# Substitutions in a minibinder against a GNAT-family acetyltransferase from Rhodospirillales

Target acetyltransferase sequence: MNRSAETLPRLRIEPLGPEHVTAGFDAGMPLVNAYLADALALQAVHLGRAFVAVESGDARVRGFYTLHGHRIDGWRTGAAAKLRPDAAAGAIRIAGFGVDRRYRGRGIGTLLFADALRRAKRVSSEVGVQAVVLDATDGRAEAFYRGYGFSPVGPPEVAPPGRLWLRIADVP

Starting binder sequence: MEKELEEFLEEYEKSEDDGISPRRAFLLFVLKKGLDSWDFLIEFIKKYGKDPEYKEIIEELLI

Predicted structure:
Amino acid sequence: MNRSAETLPRLRIEPLGPEHVTAGFDAGMPLVNAYLADALALQAVHLGRAFVAVESGDARVRGFYTLHGHRIDGWRTGAAAKLRPDAAAGAIRIAGFGVDRRYRGRGIGTLLFADALRRAKRVSSEVGVQAVVLDATDGRAEAFYRGYGFSPVGPPEVAPPGRLWLRIADVP
Amino acid sequence: MEKELEEFLEEYEKSEDDGISPRRAFLLFVLKKGLDSWDFLIEFIKKYGKDPEYKEIIEELLI
């Protein structure tokens, strides 16, 4: 298969809608697949928002992420800790993130992460959000997210295993 | 776009000395410059995709 830039389709990220085809999506992990399968129902009750990578003229979902409001208790940052000791920190959680196994290796994961962080930064201009958070399920997922600059939320004894964060201040 | 590609490589070379991964360097640059991430990735591959010097960074970006 030729992976040169001349043969890559034009992809875009857009909000998940009922017109998108999610049947048969397989990121290789049932939990990740379930986030996409449930996403329209969760959106209808305001429990999250999903965004999908699609090719022009094709409604088949090739990759996706979900964003949720999130609260972090016990979070400490320099200036925030001094101004509001003990205040819970507002965050945006990426709960689902996946690229269909058939479309891996084409830059879709990079596209999705750039879109997710750009959207989180935009939200932070409207409401108080200090970080993007996510949970890595294993060491490979952790290495993947650390490659984008995510890091553990403080010492292991105060953070759930695999919980990583990226400060909004570190998003341009 | 060619100017931005050259700027990215200059910034990446500096970031590499500081231990910043190619994925992070790419993401930070695209976000800072307000570039379309897909269009920029495609143009990067078009210009450097057959250059063995950049094979590793391209493989890291093609996820």

All structures and binding outcomes described here are computational predictions, and none has been measured.

## Round 1: L31→F

L31→F, in binder helix 2, leaves the modelled interface about level with the starting design, which remains the reference. The leucine rests against target L117, R118 and P172. The phenylalanine keeps the last two and trades L117 for A114, so this patch appears to accept either hydrophobic side chain.

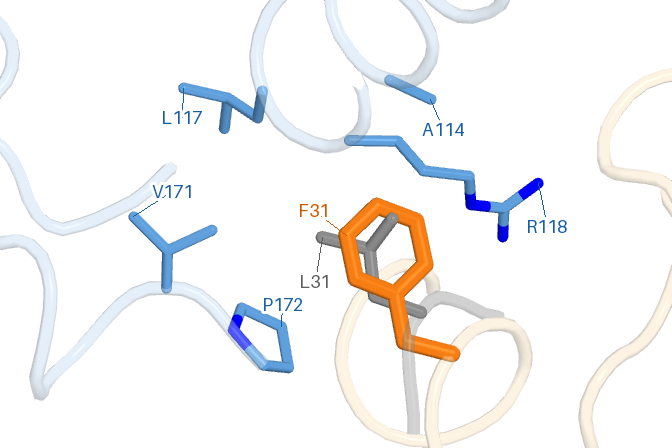
Binder L31→F beside target A114, L117, R118 and P172, with the old side chain gray, the new one orange and target residues blue. Each close-up shows one of several predicted models, with close polar atoms joined by dashes; the text counts only contacts that most of the models share.

## Round 2: R23→K + I63→N

With R23→K + I63→N, the ranking is essentially unchanged and the reference stays. In helix 2, lysine retains the charge and the contact with target Y148, but not G147. At the binder's C-terminus, asparagine only grazes target F144 and loses the isoleucine's backbone hydrogen bonds to G107, I108 and G109. New backbone bonds from binder L62 to target R106 and G107 may compensate.

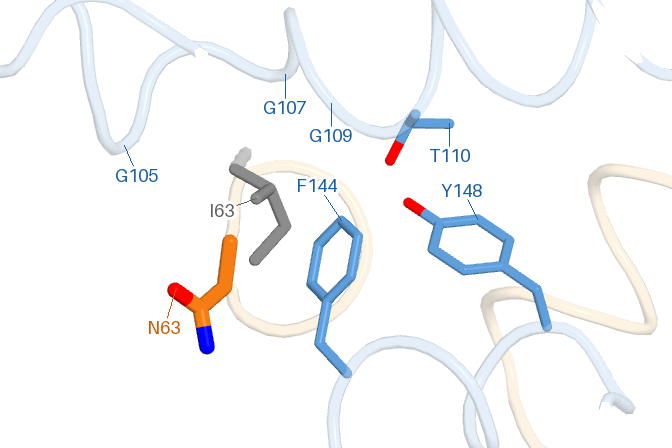
Binder I63→N near target G107, G109 and F144.

## Round 3: R23→T + I42→V

The design carrying R23→T + I42→V ranks worse and is dropped. In the reference, R23 lies against target G147 and Y148, and I42 in helix 3 meets target L8. Both replacements are shorter and might fall short of these partners, but the variant cannot be placed reliably and their effects cannot be separated.

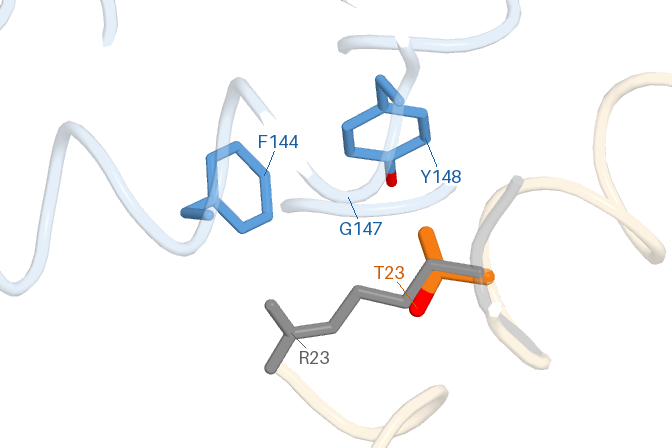
Binder R23→T near target F144, G147 and Y148.

## Round 4: R24→E

The modelled interface deteriorates sharply with R24→E, which is discarded. The arginine, in helix 2, lies along target Y148 and G149 and forms a backbone hydrogen bond with G147, where a target helix ends. A negative charge may sit poorly by the exposed carbonyls of a helix end, although no dependable binding geometry emerges to test this.

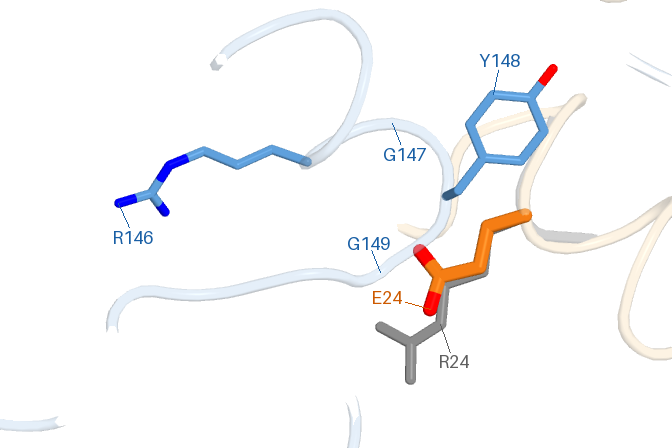
Binder R24→E laid onto the earlier design's pose, near target G147, Y148 and G149.

## Round 5: W38→R

W38→R, in helix 3, ranks far better and becomes the reference. The tryptophan covers target L8, R10, L11, R106, G107 and L111 and hydrogen-bonds to the P9 backbone. Arginine keeps L8, L111 and the P9 bond, and adds a bond to the L11 backbone.

Its long aliphatic stem and terminal donors plausibly suit a site that combines leucines with accessible backbone carbonyls. Binder S37 also gains a hydrogen bond to target R118. The gain comes despite the like charge of nearby target R12 and the loss of a salt bridge from binder D39 to target R10.

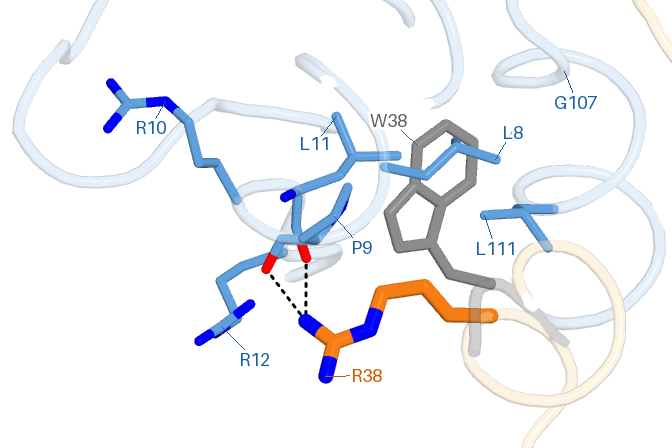
Binder W38→R among target L8, P9, L11, R12 and L111.

## Round 6: L28→N + I45→L

The modelled interface improves with L28→N + I45→L, and both are carried forward. Asparagine keeps the leucine's contact with target P172 from helix 2. In helix 3, I45 only brushes target S4 and L8, whereas leucine reaches M1. This hydrophobic contact may help, but neither substitution is tested alone.

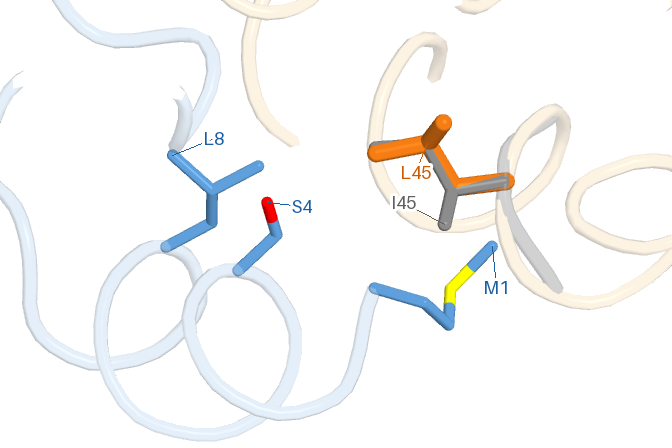
Binder I45→L near target M1, S4 and L8.

## Round 7: G34→S + L45→Q

G34→S + L45→Q ranks worse, so the reference is kept. The loop glycine makes a marginal contact with target R118, and serine makes no consistent one. Glutamine exchanges packing against target M1 for hydrogen bonds to N2 and S4. These may be a poor substitute for nonpolar contact, or the loop may need glycine's flexibility.

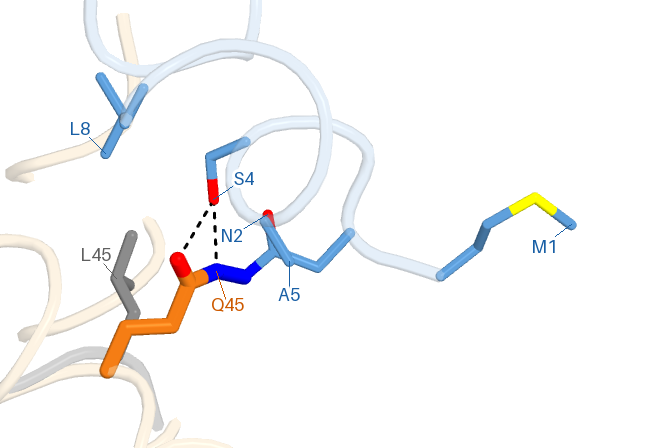
Binder L45→Q near target M1, N2 and S4.

## Round 8: R38→M + L41→Y

Combining R38→M + L41→Y gives a far worse ranking, and neither is retained. The variant's placement is uncertain, so any explanation rests on the reference. Methionine cannot make the arginine's side-chain hydrogen bonds to the target P9 and L11 backbone. Tyrosine may also be too bulky where L41, a helical turn away, fits against target L8, G107 and L111.

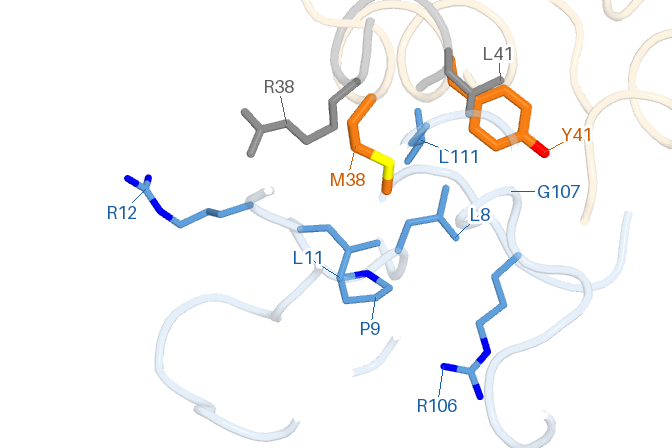
Binder R38→M + L41→Y near target L8, P9, L11, G107 and L111.

## Round 9: L41→Q

L41→Q causes a large deterioration of the modelled interface and is rejected. Glutamine hydrogen-bonds to the target G107 backbone but gives up the leucine's packing against L8, G107 and L111. Binder R38 also loses its bond to target L11. A polar amide probably suits this leucine-lined site poorly and may disturb the neighbouring arginine.

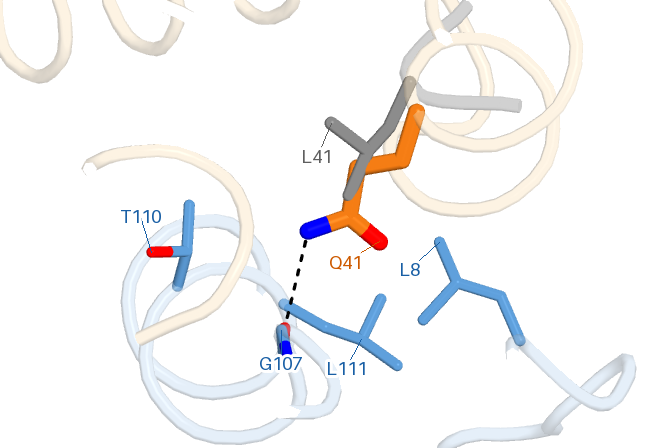
Binder L41→Q among target L8, G107 and L111.

## Round 10: K32→I + L62→F

The K32→I + L62→F variant ranks far worse, leaving the reference in place. Position 32 in helix 2 touches target P172 with either residue. In the binder's C-terminal loop, phenylalanine moves from the leucine's partners, target G105 and R106, to S4, L8 and G107. Binder L41 loses target L8 and G107, so the ring may be displacing it, though a cost from K32→I cannot be excluded.

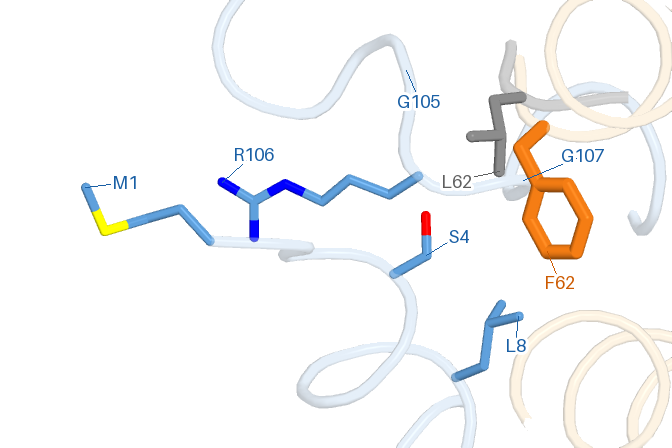
Binder L62→F near target S4, L8, G105, R106 and G107.

## Round 11: N28→L + I63→K

N28→L + I63→K makes little difference to the ranking and is not adopted. The restored leucine meets target P172, as asparagine does. Lysine scarcely reaches target G109, whereas isoleucine bonds to its backbone and lies against G109, T110 and F144. As in round 2, binder L62 gains a backbone bond to target R106, suggesting that the tail can adjust to a polar last residue.

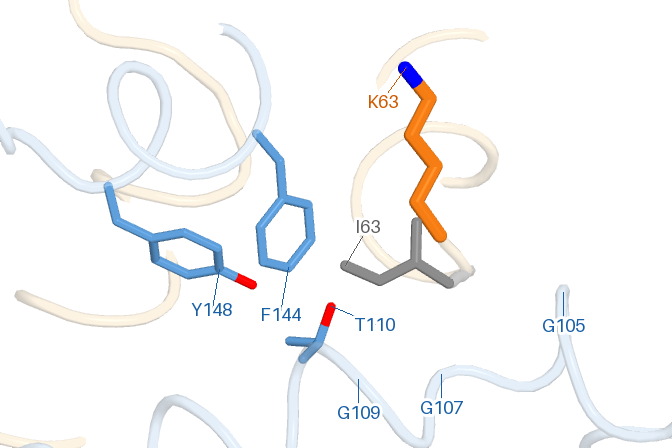
Binder I63→K near target G109, T110 and F144.

## Round 12: L31→F + S37→P

With L31→F + S37→P, the design ranks better and becomes the reference. Phenylalanine now adds target A114 while keeping L117, R118 and P172. Proline replaces the serine's hydrogen bond to target R118 with packing against A114 and R118, and binder N28 gains a hydrogen bond to target Y148.

Proline is often well accommodated at the start of a helix, and here it may steady helix 3. Because L31→F alone is neutral on the starting design, the gain may come from the proline or from the pairing.

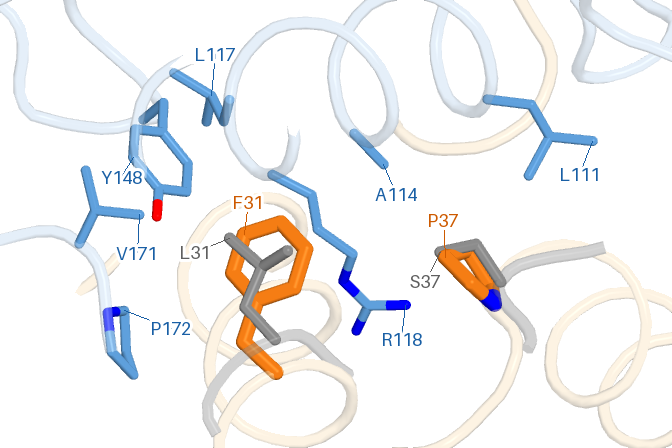
Binder L31→F + S37→P beside target A114, L117, R118 and P172.

## Round 13: R38→Y

The modelled interface deteriorates markedly on R38→Y, so arginine stays. Tyrosine lies against target R10, L11 and L111 but loses L8 and the hydrogen bonds to the P9 and L11 backbone. New salt bridges from binder D36 and D39 to target R10 do not make up the difference. As with tryptophan, an aromatic ring seems unable to reproduce the arginine's bonding.

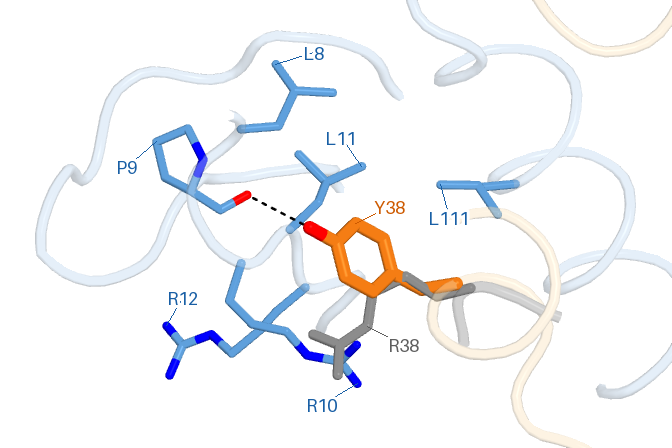
Binder R38→Y among target L8, P9, R10, L11 and L111.

## Round 14: F31→A

F31→A ranks worse and is not kept. Alanine retains only target P172, leaving the phenylalanine's contacts with A114, L117 and R118 unmade. Since leucine and phenylalanine perform alike in round 1, the patch probably needs hydrophobic bulk more than aromaticity.

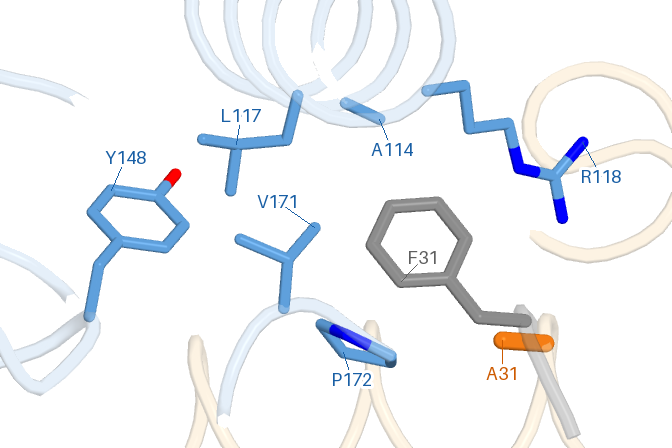
Binder F31→A near target A114, L117, R118 and P172.

## Round 15: L62→Y

The ranking holds about steady with L62→Y, and the reference is unchanged. Tyrosine leaves the leucine's partners, target M1, G105 and R106, for L8. An aromatic residue is therefore tolerated here, which cautions against blaming phenylalanine alone in round 10. Binder N28 loses its bond to target Y148 with no evident net cost.

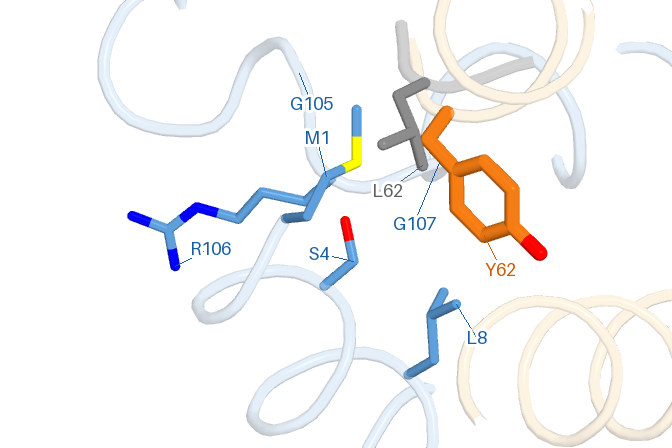
Binder L62→Y near target M1, L8, G105 and R106.

## Round 16: R24→L + L35→E

Under R24→L + L35→E, the modelled interface deteriorates and the pair is set aside. Leucine still lies against target Y148, but the arginine's hydrogen bond to that residue's backbone gives way to a main-chain bond with G147. In the binder loop, E35 loses the backbone bond of L35 to target R118 and forms no salt bridge despite their opposite charges. Either loss could matter.

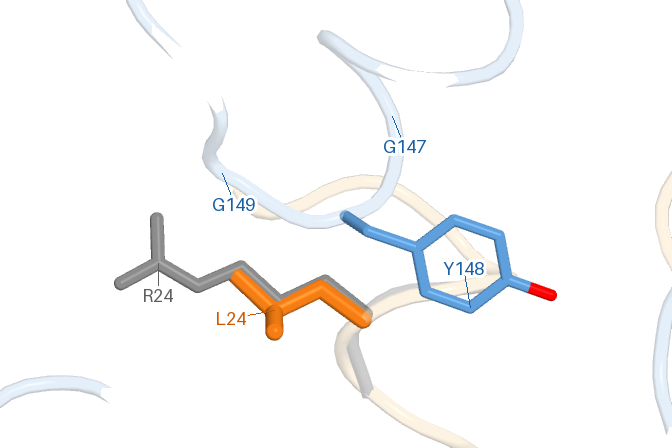
Binder R24→L near target G147, Y148 and G149.

## Round 17: E6→K + S15→A

E6→K + S15→A ranks about the same as the reference, which is retained. Both positions lie in binder helix 1 and make no persistent target contact before or after substitution. This probably explains why even a charge reversal passes with little effect.

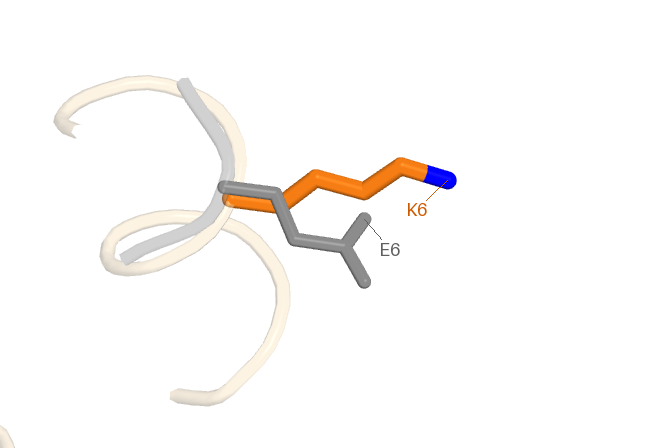
Binder E6→K, with no target residue close enough to be drawn.

## Round 18: L62→T

A worse ranking follows L62→T, and leucine is kept. Threonine forms backbone hydrogen bonds with target R106 and G107 but loses the packing against M1, G105 and R106. Given that tyrosine is tolerated, this position may need a side chain large enough to reach a nonpolar partner.

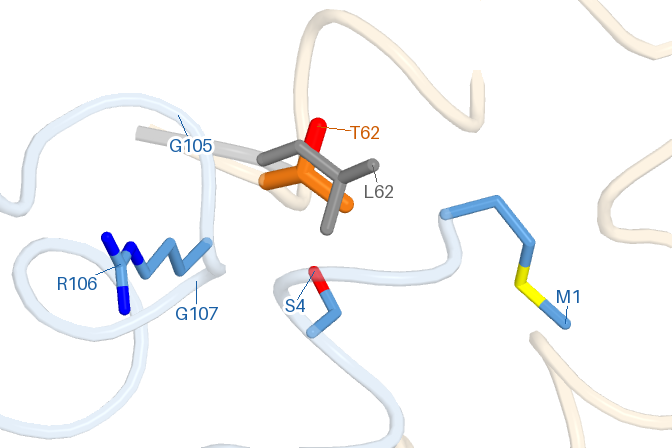
Binder L62→T near target M1, G105, R106 and G107.

## Round 19: R38→A

R38→A ranks far worse and is discarded. Alanine touches only target L111, losing L8 and the bonds to the P9 and L11 backbone. Removing the like charge near target R12 brings no net benefit, which supports the inference that the arginine's reach and hydrogen bonding outweigh that repulsion.

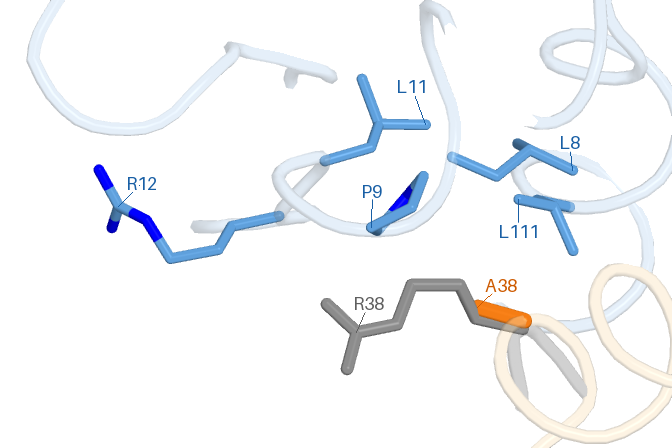
Binder R38→A among target L8, P9, L11, R12 and L111.

## Final design and the target's preferences

The best design is the reference from round 12, carrying L28→N + L31→F + S37→P + W38→R + I45→L. It ranks far better than the start, and its interface is predicted with confidence.

Final binder sequence: MEKELEEFLEEYEKSEDDGISPRRAFLNFVFKKGLDPRDFLIEFLKKYGKDPEYKEIIEELLI

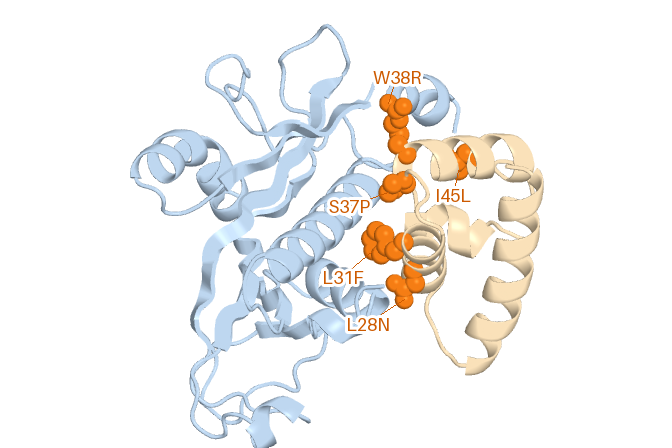
The final complex, with the target pale blue, the binder pale orange and side chains that differ from the start as orange spheres.

The predictions most clearly favor arginine at binder position 38, spanning target L8 and L111 and bonding to the P9 and L11 backbone. Beside it they favor leucine at 41, against the same two target leucines. They also favor a large hydrophobic residue at 31 for target A114, L117, R118 and P172, arginine at 24 beside target Y148, and a sizeable side chain such as leucine at 62.

Support for binder P37, N28 and L45 is weaker because each enters with another substitution. Position 63 and the two helix 1 positions tested appear permissive.

The predictions disfavor aromatic or small residues at 38, glutamine at 41, glutamate at 24, alanine at 31 and threonine at 62. At 41 and 62, a new hydrogen bond does not appear to repay the loss of hydrophobic packing.